Interviewer: The target is a pentapeptide repeat-containing protein from Wenyingzhuangia, possibly just one domain: MEDYFDEVVFTHKDFLYKEFPKGEYEQCTFQNVDFLNANLTKCTFIDCDFVDCNFSNAKLRDVTFINANFSNCKMLGMHFNECNSFGFSMSFENCQLNDSSFYQVQLKGTKFVNSKLVSVDFSKADLTNAILSQCDLLNATFEQTLLVHTDFRTSVHYNINPEKNNIKGAKFSLSSVAGLLNVYKIAIDETS

The starting design is a 64-residue minibinder: MATNEELYDRVHEMLKNKLEPKDRLKFLFEFIEENKGVLDEELKEEIKEYIEFFKKRFKRRISK

Backbone model:
């Protein structure tokens, strides 16, 4: 049996003592909902907004996300690589995504805005035309990643080996472009 | 002519907007017709899967 919710606004009170209802959520808003340790396996979210939510340690196996938008969410250690690839699309603003995995995930045109991406695994992901605006990418992993036209101009602390990633047309700020040069073990004088 | 990458991107850009199922279906049917003969088999099958997916949602919405 599969529940269906359409244009519903959920708050923290809707899930206080109960297992999260398995089913489909279309054009729903989740405001200040605690998904800590929630089992979202095989749920479907279409055109949903998640605001001020905590997803840390939530189970995402076979979850379908079609146009899922996260704002001010805590999403530590998320395994987005386990999501259903069907229609996978999302955006993040003011989110904490540290230690999450986007291994082999399609992220074309995805927007990450003002978000913490510390130690995120982007290996083999497709970030073509993605925009990473004002993000902290300390220890984020880029290995065999498509970064074609990816916009890093306002992001910091990235370490991207240009010989192991496709950076054709990617955009960087002069102040942080040294993050492409760490593989060469060179000295860079920032006072010149 | 549009490349397979460009055609793929157009479908996925549609998915990034809030749209009613009927409007997504309209896009997908028109997209197949406009690009008949140039869609590779993989993308064509993906589009068919989206059509079936959104048909189910459309039927559910009109039955409310």

Where do they meet?

Designer: The target offers an acidic stretch (D6, E7, E24, E26, D47), a hydrophobic patch (I46, I66, F86) and a loop bearing K108 and G109. Binder helix 1 lies by that loop, while helix 3 spans the patch and the acids. All structures and binding outcomes here are computed, not measured.

Interviewer: Is predicted binding lower or higher after F to L at position 53 and R to I at 60?

Designer: Much lower, by prediction, with no reliable binding mode. In helix 3, F53 covers the target's hydrophobic patch, and R60 pairs with target E24. Leucine is smaller and isoleucine uncharged, so either could be responsible.

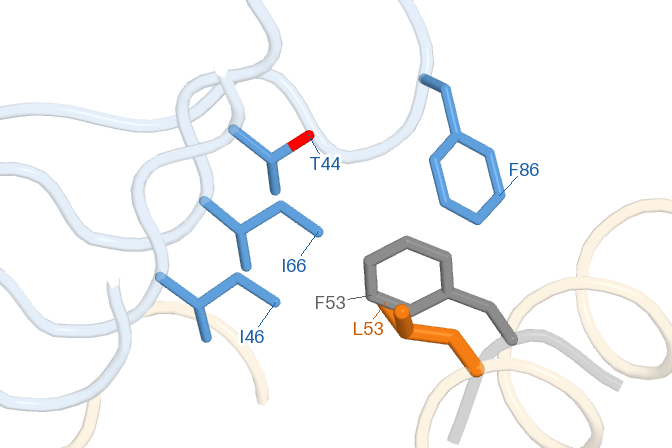
F to L at position 53 near target I46, I66 and F86, with the old side chain gray, the new orange and target residues blue. The close-ups each come from a single predicted structure, whose polar contacts are dashed; only those that persist from model to model count as bonds in the text.

Interviewer: For tighter predicted binding, is L to W at position 15, K to E at 16 and E to L at 49 worth synthesizing?

Designer: No, it is predicted to bind far worse, and its placement is uncertain. Binder L15 rests against target I66, where tryptophan may be too bulky. The mutations also reverse the charge of K16, which hydrogen-bonds to the target backbone at K108 and G109. Binder E49 only grazes target F86.

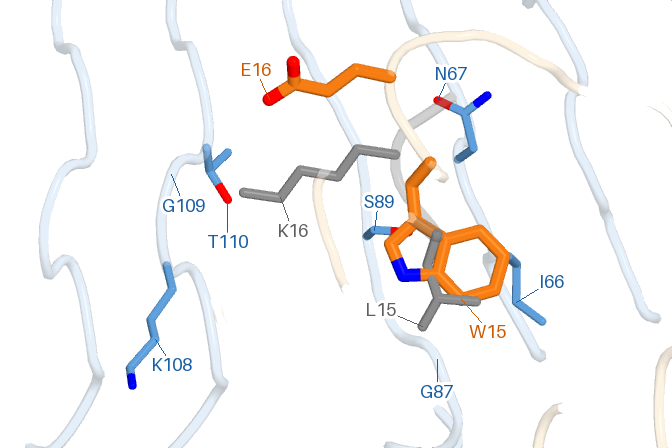
L to W at position 15 and K to E at 16, near target I66, K108 and G109.

Interviewer: A colleague expects K to D at position 16 with N to S at 17 to bind more poorly than the incumbent. Is that true?

Designer: Yes, the prediction agrees. Aspartate trades the binder's hydrogen bonds to the K108 loop for one to target S89, perhaps a poor exchange. Loop position 17 stays marginal to target D47 and N67.

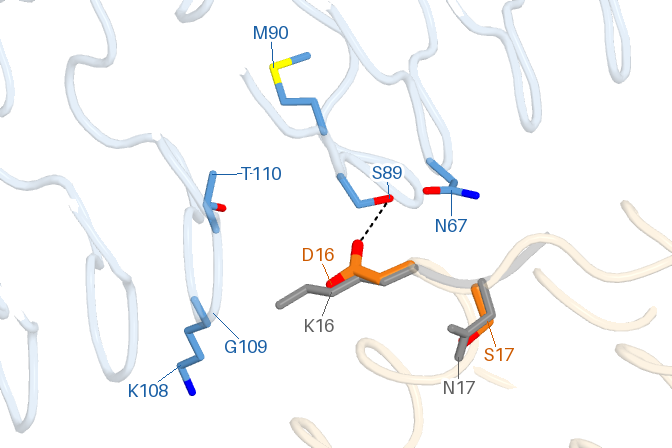
K to D at position 16 and N to S at 17, near target N67, S89 and K108.

Interviewer: Do F to T at position 54, R to Q at 57 and R to V at 60 push computed affinity up or down?

Designer: Sharply down, as modelled, with no dependable docking. Neither replacement for the arginines can keep a salt bridge to target E24. Binder F54 hardly reaches target I66, but may support the binder's own fold.

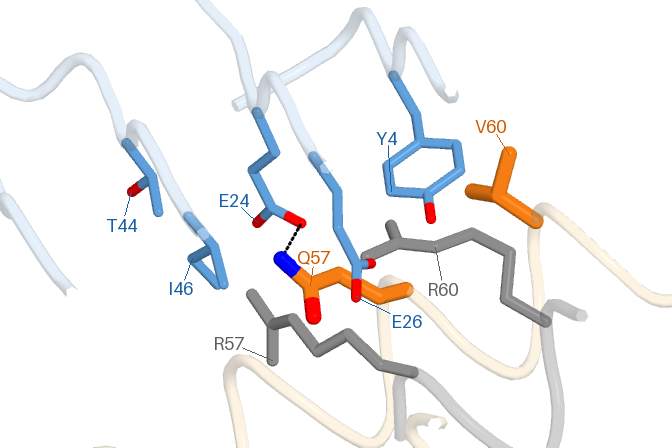
R to Q at position 57 and R to V at 60, near target Y4, E24 and I46.

Interviewer: Is modelled binding lower or higher after F to H at position 53 and K to R at 64?

Designer: Predicted to be far lower. Histidine keeps target I46 and F86 but loses I66, and the binder's last residue loses its salt bridge to target D6. Binder E49 and K56 gain contacts with target F86 and E24, yet a more polar ring may suit this patch poorly.

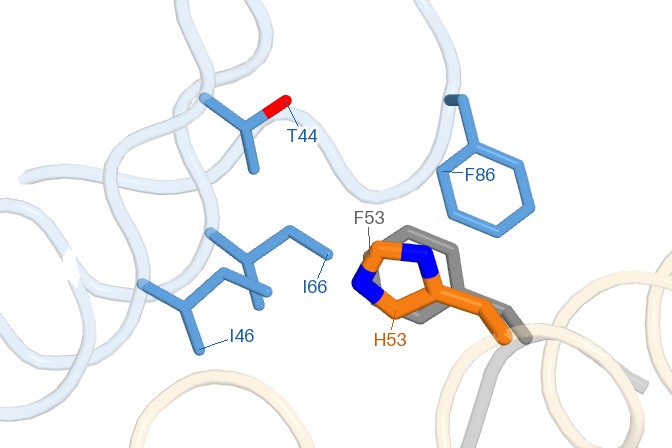
F to H at position 53, near target I46, I66 and F86.

Interviewer: Is Y to F at position 8, E to Q at 20 and R to A at 24 worth making?

Designer: No, it is predicted to bind worse. Position 8 still leans on target K108, and glutamine removes a like charge near target E7, but alanine forfeits helix 2's salt bridge to target D47. Binder K16, Y50 and R61 also shed contacts, though K56 gains target E24.

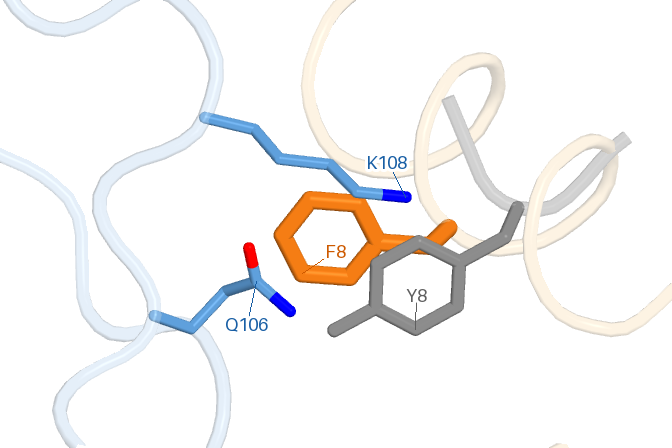
Y to F at position 8, near target Q106 and K108.

Interviewer: My colleague expects weaker binding from F to A at position 54 with R to Y at 61. Do you agree?

Designer: Yes, much weaker in the prediction, which finds no convincing complex. Tyrosine cannot replace binder R61's salt bridges to target D6, E7 and E26, and alanine may leave a cavity in the binder.

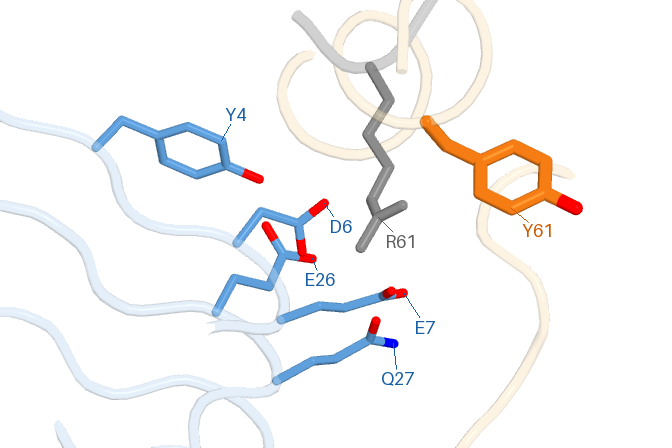
R to Y at position 61, near target D6, E7 and E26.

Interviewer: Which way do E to D at position 5 and R to M at 24 move predicted affinity?

Designer: Steeply down, as computed, leaving the arrangement unresolved. Binder E5 pairs with target K108, which a shorter acid may miss. Methionine cannot form R24's salt bridge to target D47, so I suspect that charge matters.

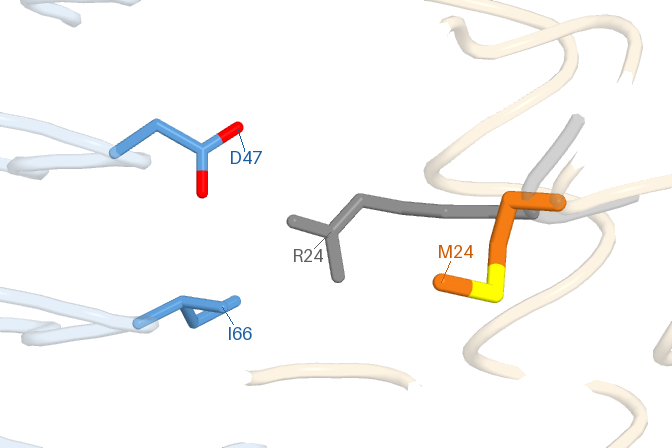
R to M at position 24, near target D47 and I66.

Interviewer: Is computed binding lower or higher after K to R at position 18 and L to M at 19?

Designer: Higher, by prediction, so this becomes the incumbent. Arginine keeps lysine's contact with target D47 and adds Q27. Position 19, previously peripheral, now hydrogen-bonds through its backbone to target D47. Together they seem to seat the binder's loop more closely.

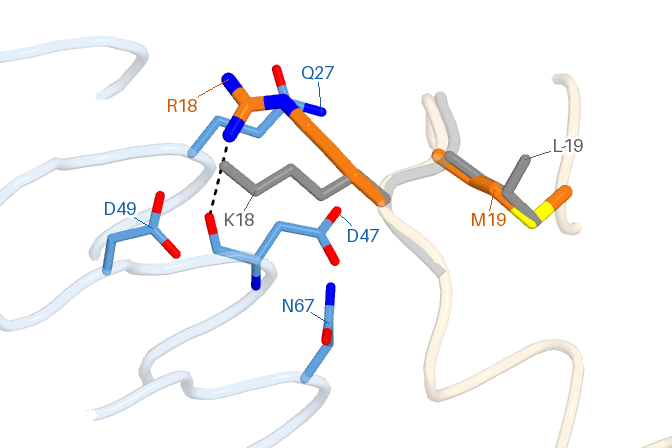
K to R at position 18 and L to M at 19, near target Q27 and D47.

Interviewer: Should I synthesize N to L at position 17, E to I at 20 and F to L at 53?

Designer: No, predicted binding is far worse, with no trustworthy placement. Binder N17 is marginal, but isoleucine cannot keep the side-chain hydrogen bonding of E20, which now reaches target Q27. The ring over the hydrophobic patch goes too, a recurring suspect, though never changed alone.

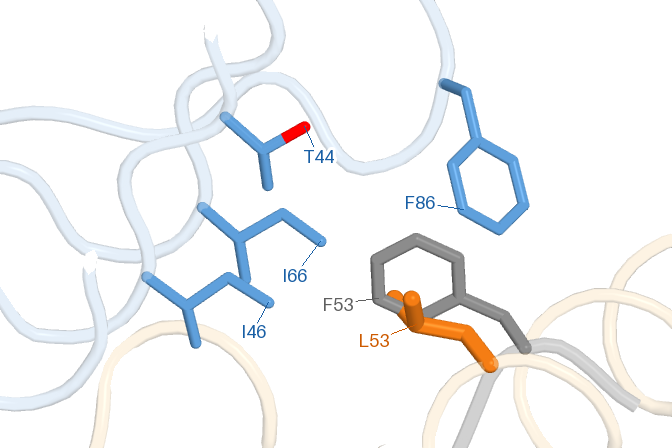
F to L at position 53, near target I46, I66 and F86.

Interviewer: Is my colleague right to expect K to M at position 16 with N to Q at 17 to bind more poorly?

Designer: No, it is predicted to bind more strongly and becomes the incumbent. Methionine gives up a hydrogen bond to target K108's backbone and lies against G109. An uncharged chain may be more comfortable beside that lysine, although Q17, still only brushing target D47 and N67, could contribute.

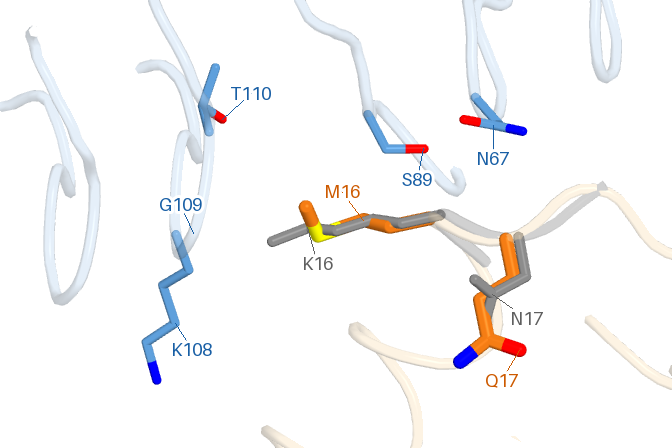
K to M at position 16 and N to Q at 17, near target N67, K108 and G109.

Interviewer: Do L to I at position 15 and P to N at 21 push predicted affinity up or down?

Designer: Far down, in the model. Isoleucine keeps leucine's current contact with target G87, N21 hydrogen-bonds to target E26, and binder R18 gains a salt bridge to target D49. But R18 loses target Q27, and M19 its bond to target D47. Proline, starting helix 2, may hold that loop in shape.

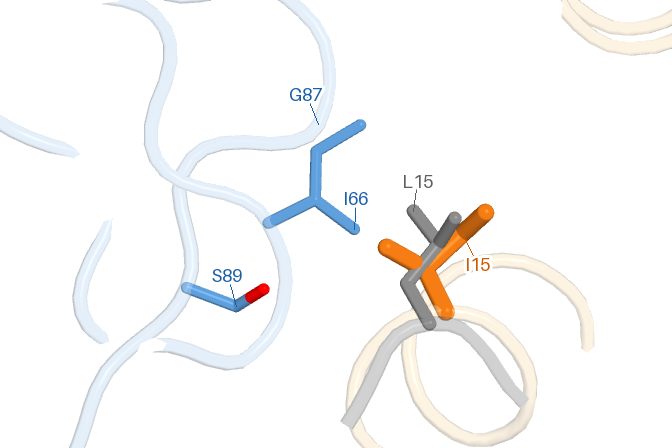
L to I at position 15, near target I66, G87 and S89.

Interviewer: Is modelled binding lower or higher after R to M at position 57 and R to Q at 60?

Designer: Neither; the prediction is essentially unchanged, and the incumbent stays. Both salt bridges to target E24 go, but methionine spreads over target Y4, E24, E26 and I46. Binder Q60 hydrogen-bonds to E24 and K56 takes up the charge pairing, which plausibly compensates.

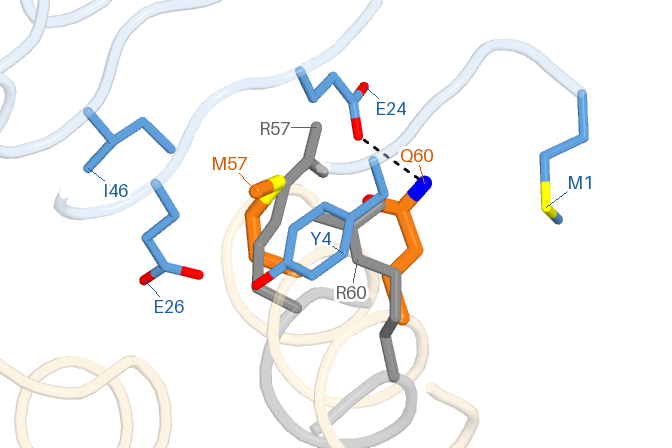
R to M at position 57 and R to Q at 60, near target Y4, E24 and I46.

Interviewer: Is E to D at position 49, R to M at 57 and R to K at 61 worth synthesizing?

Designer: Yes, likely worth it: predicted binding improves, making this the incumbent. Methionine covers target Y4, E24 and I46, while binder K56 and the retained R60 pair with E24. K61 gives up target E7 and E26, keeps D6 and hydrogen-bonds to Q27. Binder D49 remains peripheral. Nonpolar contact with charge pairing preserved may explain the gain.

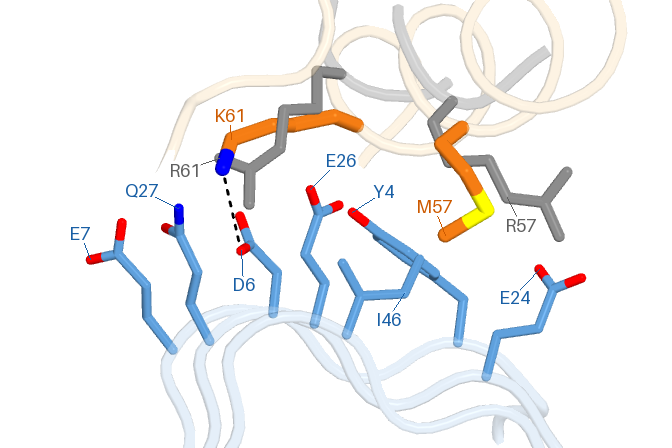
R to K at position 61 and R to M at 57, near target Y4, D6, E24, Q27 and I46.

Interviewer: My colleague suspects L to Y at position 15 with M to Q at 16 weakens predicted binding. Your opinion?

Designer: Your colleague has the prediction's support, by a wide margin. Tyrosine meets target I66, G87 and S89 more closely than leucine, and glutamine swaps methionine's G109 contact for a hydrogen bond to target K108's backbone. These contacts don't readily explain the drop.

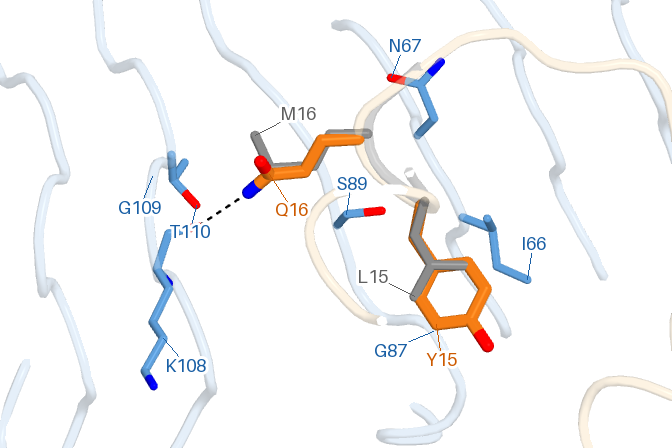
M to Q at position 16 and L to Y at 15, near target I66, G87, K108 and G109.

Interviewer: Do K to Q at position 48 and S to A at 63 move computed affinity up or down?

Designer: Neither direction, the prediction suggests, so the incumbent stays. These helix 3 positions have no lasting contact with the target before or after.

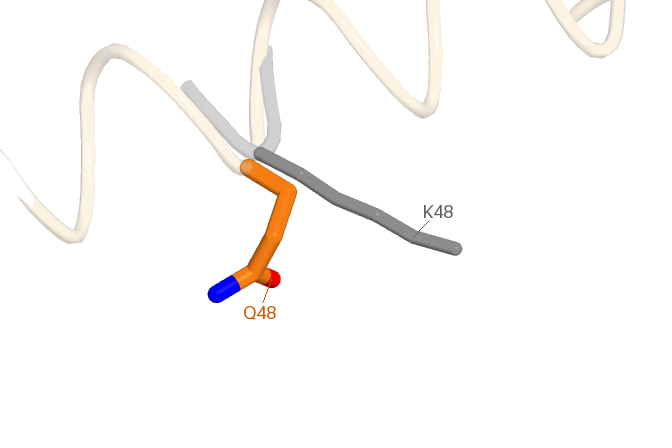
K to Q at position 48, with no target residue close enough to draw.

Interviewer: Which design is best overall?

Designer: The one carrying M16, Q17, R18, M19, D49, M57 and K61: MATNEELYDRVHEMLMQRMEPKDRLKFLFEFIEENKGVLDEELKEEIKDYIEFFKKMFKRKISK

It is predicted to bind far better than the start, with a confidently modelled interface.

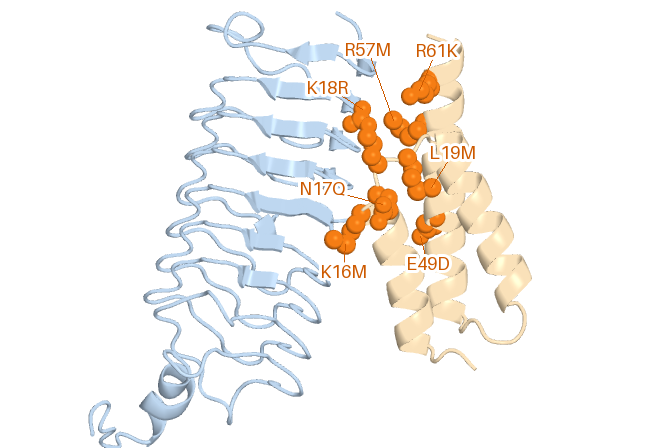
The final complex, target pale blue and binder pale orange, with side chains that differ from the start as orange spheres.

Interviewer: What does this target want from a binder?

Designer: Every trial combines mutations, so single positions are inferences. The predictions favor aromatic binder residues, F53 and Y50, over the target's I46, I66 and F86 patch, with methionine at 57 beside it. They favor positive side chains facing the acids: binder R24 at target D47, K56 and R60 at E24, and K61 at D6. The binder's loop does well with R18 and M19 against target D47, followed by P21. At the target's K108 loop, they favor an acid such as binder D9, and methionine at 16.

They argue against a smaller or polar residue at binder position 53, an acid at 16, replacing L15 or F54, and removing positive charges without a substitute contact.